A leucine next to the C-terminus stood out at this site, surrounded by side chains from two binder helices. It belonged to the target, a DUF306 domain-containing protein from Halomonas.

The target sequence: MKTGNNTMKSKWLKIGLISLSILVAGCHTYSVGHTSDLPDEPLTNTYWKLVTLGDNLVTTAENLREAHMVLHTDNARLAGSTGCNSFTGRYQAEGKYLTFGQVATTKMACAATQMRNEQKMLSTFKQVAKWRIKGSTLLLEDTNGKPLAELEAVHLY

The starting minibinder, 88 residues long: MTLEEAKEEAREFIREYIEIAKERGLSLEEKIEFRKRLNEMEEVLRRLFREAKRQGKDVEEEYLDFLVEIDIGQVEVFSAVGLVEQVN

The predicted pose of the binder on its target:
């Protein structure tokens, strides 16, 4: 363990020093914001967890699916869950514009809170006209750019 | 059970219920049972996908495609009406 491992430790030390040099060379502390921003998630083929509808936080009921949507590129399919029912539909996206077509749901009853959240989510979909993404956050907006919903990208972990 | 076997089991389960729903419709009890069983299958699938990713496999797109497929299938089961019901 003494002399036989010196080569491995030397390799680790060299790698560590190179990493530190890169960090120091990136010491444009006056520009930290440039390097800390994560790339924007794509609008399509992303799992978007619903966080906010209007001013209200959305919570997930025990033993129910979280409210979410996917804008799937195959056949421009909108799919997801309201937190009560599953839904499907279609979407159109062009530049900053996004519209949802009619949505079909599984139409099961849930507790009053989940039913109200579902109604609000589906009503919101009818108003969506625009979108914006910053990092892992998606904002859905009406025709005037007023925020209607906030969603967060979730990846398989 | 393998990931591929679990995916096929869920697909077959959905296909079976689509056929029943198209032929005669589903009772409320059958819809509740379908949803319960499918949720259990999704939990198993989620664990298998997570395990595959932890092993370094690139399965994120496949997982998302499968979730969409499940949602489409569920809505099809619940949107189907038996031929007798559609006539009325």
């Amino acid at each position: 363990m003494k002399t036989g491992n010196n080569t491995m430790k030397s390799k680790w030390l060299k790698i560590g020093l190179i990493s530190l040099s890169i960090l120091v060379a990136g010491c444009h502390t006056y520009s930290v914001g440039h390097t800390s921003d994560l790339p924007d998630e794509p609008l399509t083929n992303t799992y978007w967890k619903l966080v906010t509808l209007g001013d209200n936080l959305v919570t997930t009921a025990e033993n129910l699916r979280e409210a979410h949507m996917v804008l799937h590129t195959d056949n421009a399919r909108l799919a997801g869950s309201t937190g009560c029912n599953s839904f499907t539909g279609r979407y159109q996206a062009e530049g900053k514009y996004l519209t949802f077509g009619q949505v079909a749901t599984t139409k099961m009853a849930c507790a009053a809170t989940q039913m109200r959240n579902e109604q609000k989510m589906l009503s919101t979909f009818k108003q969506v006209a625009k979108w914006r993404i910053k990092g892992s956050t998606l904002l859905l907006e009406d025709t005037n750019g007023k925020p209607l919903a906030e969603l967060e990208a979730v990846h398989l972990y | 059970m393998t990931l591929e076997e679990a995916k096929e089991e869920a697909r077959e389960f959905i296909r079976e219920y689509i056929e029943i729903a198209k032929e005669r419709g589903l009772s409320l009890e059958e819809k509740i049972e379908f949803r319960k069983r499918l949720n259990e299958m999704e939990e198993v699938l989620r664990r298998l996908f997570r395990e595959a990713k932890r092993q370094g496999k690139d399965v994120e797109e496949e997982y998302l495609d499968f979730l969409v497929e499940i949602d489409i299938g569920q809505v099809e089961v619940f949107s189907a009406v038996g031929l007798v019901e559609q006539v009325n």

Every structure and binding outcome here came from computation rather than experiment. Each design made substitutions in the template, meaning the best binder so far.

Incorporating Arg35 to Lys, in the binder's second helix, was predicted to leave affinity about the same. Lysine kept arginine's hydrogen bond to the backbone of target Cys84, so either long, basic donor apparently served. The starting design remained the template.

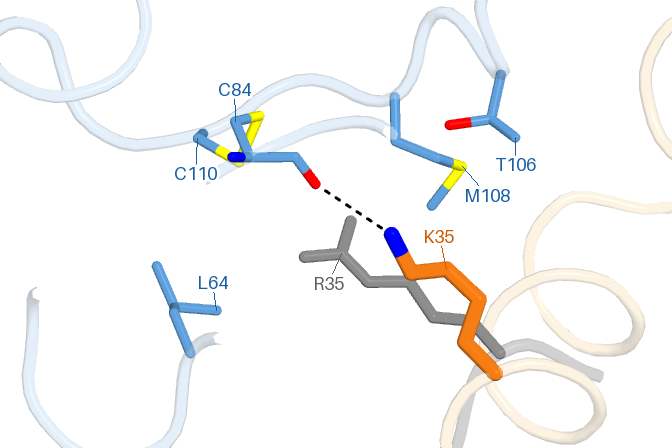
Arg35 to Lys near target Cys84 and Met108, with the old side chain gray, the new one orange and target residues blue. These views use one predicted model apiece and draw its polar contacts as dashes; the discussion ignores those that don't recur across predictions.

Next came Asp65 to Glu with Ile72 to Leu, in the third helix. Relative to the template, predicted affinity was neither raised nor lowered. Glu65 touched target His72 without aspartate's hydrogen bond, while Leu72 lay against target Arg77 and Thr88 as isoleucine had. The binder's tail gained backbone hydrogen bonds to target Thr105 and Lys107, with no evident net benefit. Neither substitution was kept.

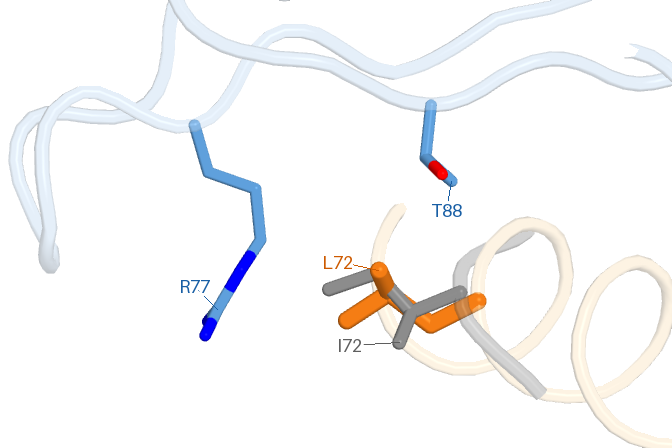
Ile72 to Leu beside target Arg77 and Thr88.

Once Arg35 to Lys, Ile72 to Val and Phe78 to Arg were in the sequence, predicted affinity was lower. Lys35 now rested on target Met108 instead of bonding to Cys84, and Val72 kept isoleucine's partners. In the third helix, Arg78 reached target Thr106 but lost Met108. A charged group probably suited that greasy methionine less than a ring did, although this substitution was not isolated. The template stood.

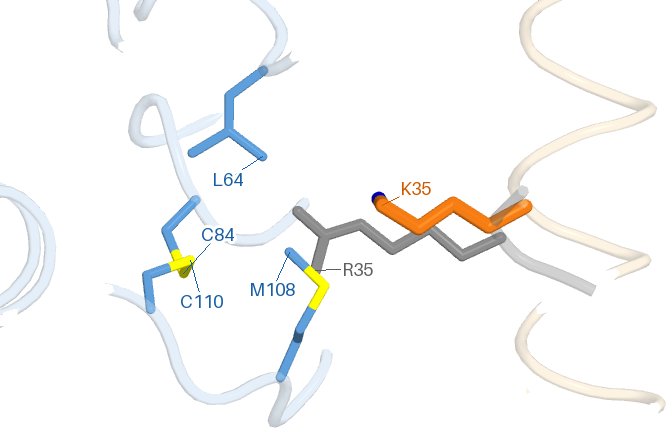
Arg35 to Lys among target Leu64, Cys84, Met108 and Cys110.

After Glu42 to Asn, in the second helix, the binder was expected to hold on about as tightly as the template. The shorter, neutral side chain gave up a salt bridge to target Arg65. Either that bridge was worth little, or new tail contacts with target Ala104, Thr106 and Lys107 compensated. Glu42 stayed.

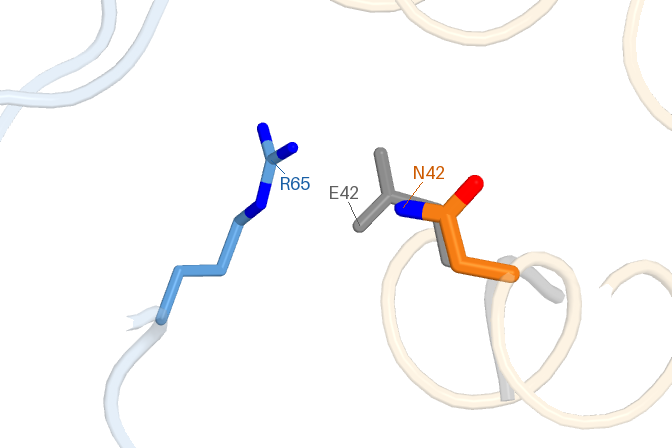
Glu42 to Asn beside target Arg65.

Given Ile32 to Tyr, Leu64 to Phe and Val75 to Tyr, the binder was predicted to bind far less readily. Tyr32, in the second helix, gained a hydrogen bond to the backbone of target Ala109, but the third helix lost much of its fit. Phe64 kept target Tyr47 while losing Asn45, Thr46 and Val70. Tyr75 kept target Ala104 while losing Ser86, Phe87, Thr88 and Thr105. Hydrogen bonds from binder Asp71 and Gln74 also vanished. The larger rings may have propped the helix off the target's sheet, and all three substitutions were dropped.

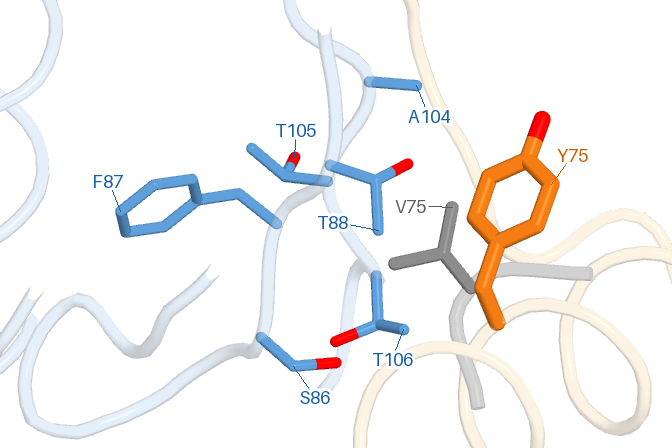
Val75 to Tyr with target Ser86 through Thr88 and Ala104 through Thr106.

For the design with Arg50 to His, Ile72 to Leu and Phe78 to Trp, computed affinity held steady. His50, in the second helix, still met target Leu156 and Tyr157, Leu72 kept isoleucine's partners, and Trp78 covered target Thr106 and Met108 as phenylalanine had. Preserving those contacts seemed sufficient, and the template was unchanged.

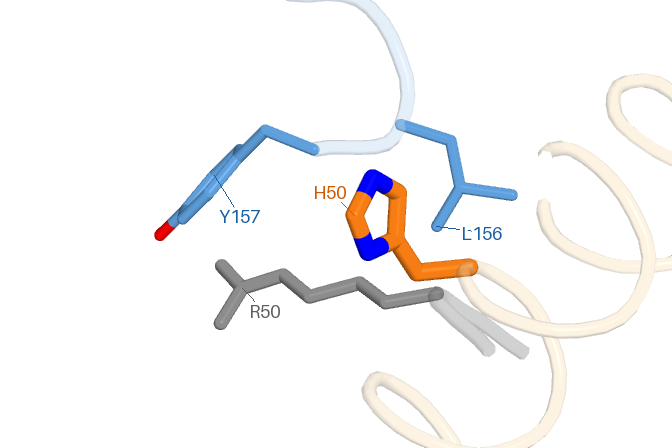
Arg50 to His beside target Leu156 and Tyr157.

Incorporating Val75 to Ala and Phe78 to Leu reduced predicted affinity sharply. Ala75 lost valine's partners and only grazed target Thr106, while Leu78 found no lasting contact. The binder shifted, and its Asp71 let go of target Gly80. Shrinking both side chains probably removed too much nonpolar surface from the interface. Neither was carried forward.

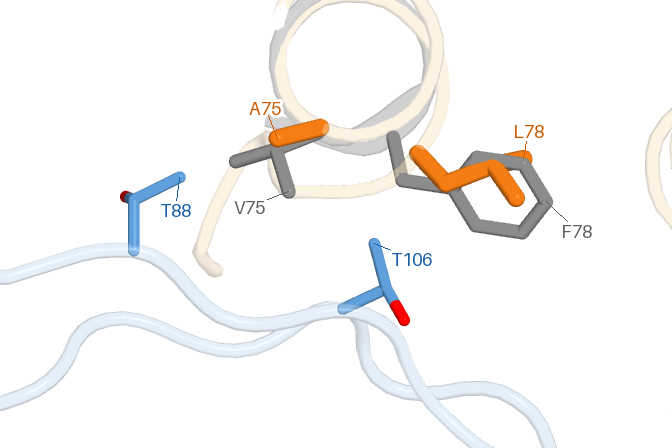
Val75 to Ala and Phe78 to Leu near target Thr88 and Thr106, with the old binder overlaid on the new pose.

Next came Asp71 to Ser, Gln74 to Met and Val75 to Phe, all in the third helix. Relative to the template, predicted affinity was raised. Ser71 gave up aspartate's salt bridge to target Arg65 but hydrogen-bonded to target Ser86 and the backbone of Gly80 and Phe87. Met74 leaned on target Ser86 without glutamine's hydrogen bond, and Phe75 kept target Thr88, Ala104 and Thr105. The binder shifted, and its tail formed backbone bonds to target Thr105 and Lys107. A small hydroxyl may have fitted the sheet better than a carboxylate, though no substitution could be credited alone. This design became the template.

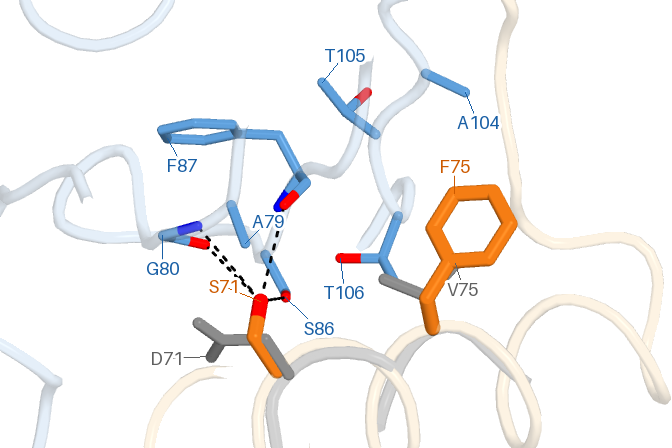
Asp71 to Ser and Val75 to Phe near target Gly80, Ser86, Phe87 and Thr105, with the old binder overlaid on the new pose.

Once Tyr63 to Lys and Asn88 to Val were in the sequence, modelled affinity was higher. Lys63, in the third helix, touched target Leu156 as tyrosine had. Val88, ending the binder's tail strand, lost asparagine's side-chain hydrogen bonds but kept the backbone pairing with target Gln102 and Val103, and added contact with Phe125 and Lys126. A nonpolar side chain that favors strands plausibly suited that patch, although the two substitutions were not separated. Elsewhere, binder Asn39 and Arg46 gained hydrogen bonds to target Asn63 and Tyr47, respectively. Both substitutions entered the template.

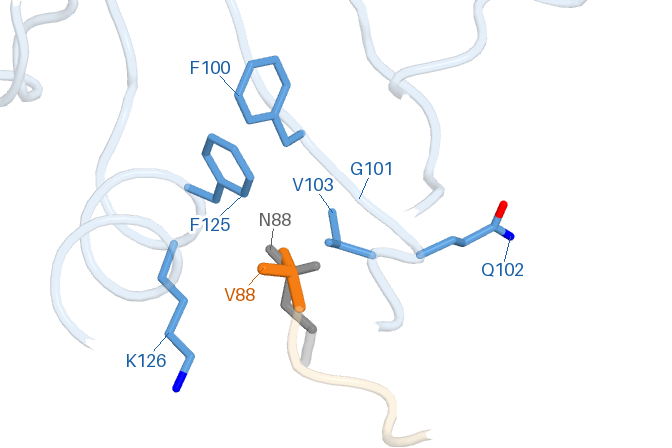
Asn88 to Val near target Gln102, Val103, Phe125 and Lys126.

After Leu83 to Thr, in the loop before that strand, the binder was predicted to hold on more loosely than the template. Both residues lay against target Lys107 and shared a backbone hydrogen bond with it, so the contacts did not explain the loss. Leu83 stayed.

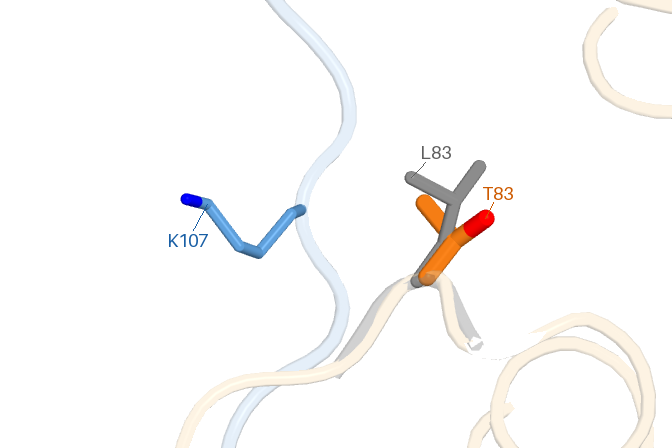
Leu83 to Thr beside target Lys107, with the old binder overlaid on the new pose.

Given Lys31 to Ala and Asp65 to Tyr, the binder was expected to bind much as before. Ala31, in the second helix, no longer reached target Met108, but binder Ile32 now did, perhaps compensating. Tyr65 rested against target His72 in place of aspartate's hydrogen bond. Neither substitution was adopted.

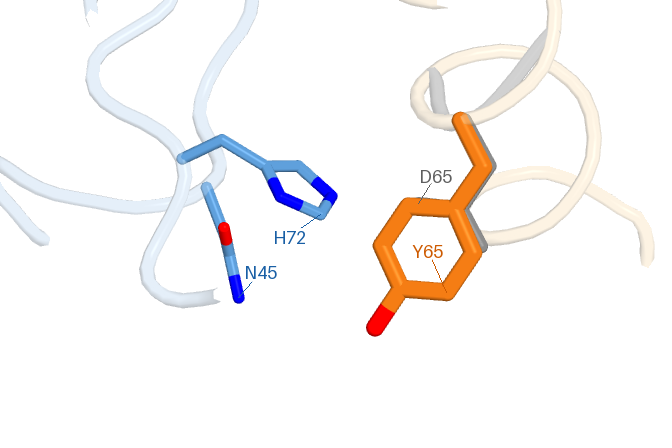
Asp65 to Tyr near target Asn45 and His72.

For the Glu61 to Gln design, predicted affinity declined. This third-helix glutamate had no persistent target contact, and glutamine merely brushed target Asn45 and His72. The lost charge may have mattered at a distance, but the contacts offered no explanation. Glu61 was retained.

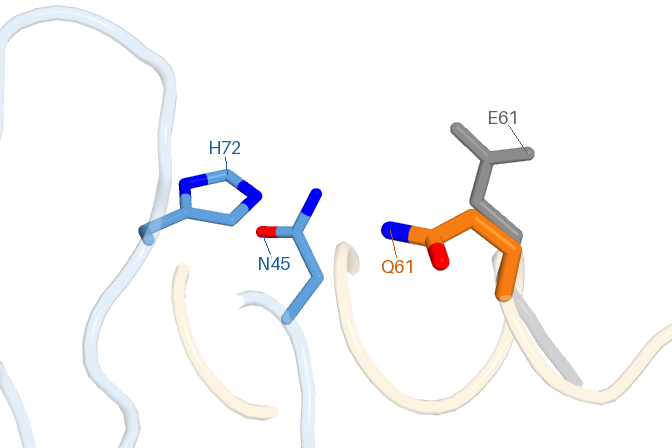
Glu61 to Gln near target Asn45 and His72.

Incorporating Gln86 to Glu, in the tail strand, did not appreciably alter computed affinity. Both residues only skimmed target Gln102, Val103 and Ala104, so the added charge probably had little to act on. The template kept Gln86.

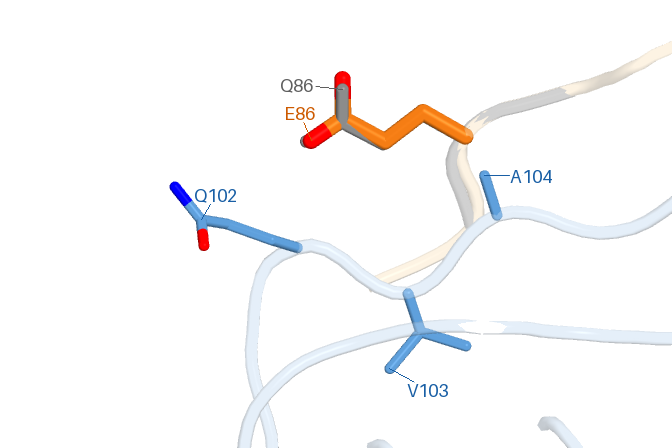
Gln86 to Glu alongside target Gln102, Val103 and Ala104.

Next came Phe75 to Val, restoring the starting residue. Relative to the template, predicted affinity was raised. Valine kept target Thr88 and exchanged Ala104 and Thr105 for Phe87, while binder Val68 reached target Ala79 and binder Val84 reached target Ala104. The compact side chain probably let its neighbors settle closer, which suggested that the earlier design introducing Phe75 had improved despite the ring. Val75 entered the template.

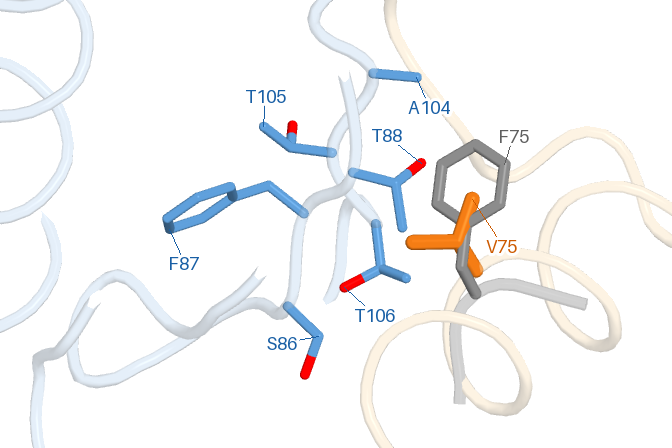
Phe75 to Val with target Phe87, Thr88, Ala104 and Thr105.

Once Val88 to Leu was in the sequence, predicted affinity was essentially unchanged. Leucine preserved the backbone pairing and the contacts with target Val103 and Lys126, trading Phe125 for Phe100 and Gly101. Either aliphatic side chain seemed adequate, and Val88 stayed.

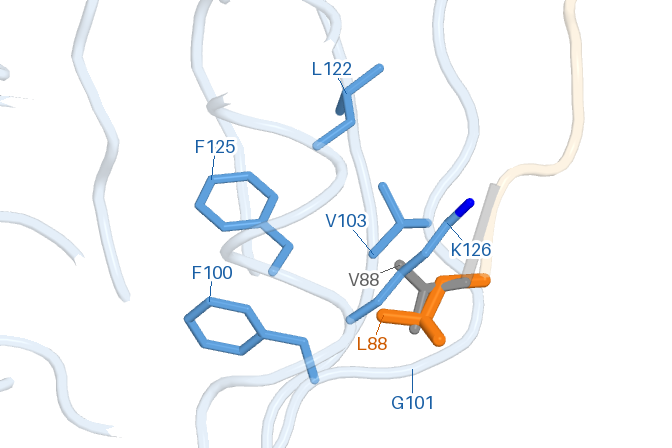
Val88 to Leu among target Phe100, Gly101, Val103, Phe125 and Lys126.

The best design overall carried Tyr63 to Lys, Asp71 to Ser, Gln74 to Met and Asn88 to Val. It was predicted to bind far better than the start, with a confidently modelled interface.

Its sequence: MTLEEAKEEAREFIREYIEIAKERGLSLEEKIEFRKRLNEMEEVLRRLFREAKRQGKDVEEEKLDFLVEISIGMVEVFSAVGLVEQVV

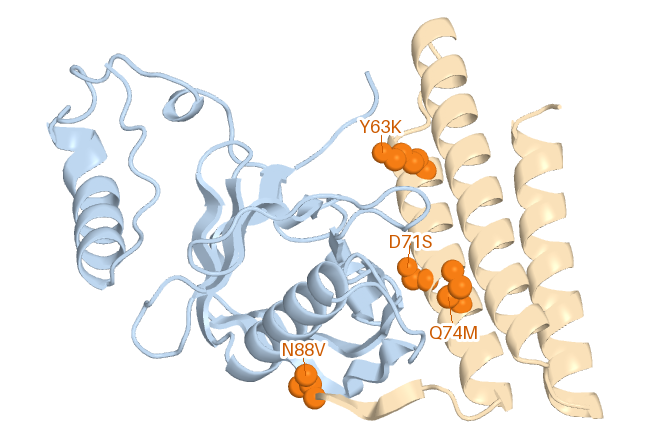
The final complex, with the target pale blue, the binder pale orange and side chains differing from the start as orange spheres.

The predictions favored a binder whose third helix lay close along the target's sheet, with aliphatic side chains at 64, 68, 72 and 75 and an aromatic ring at 78 against target Met108. The clearest preference was valine over phenylalanine at binder position 75. Small, polar Ser71 was favored together with Met74, and Lys63 together with nonpolar Val88, which ended a strand paired with the target's backbone. Binder Phe49, Lys53, Glu60 and Lys63 surrounded target Leu156, while binder positions 31, 35, 42, 50, 65 and 86 tolerated some change. The predictions argued against threonine at binder position 83 and glutamine at 61 and, on the weaker evidence of combined substitutions, against bulky rings at 64 and 75, arginine at 78, or shrinking 75 and 78 together.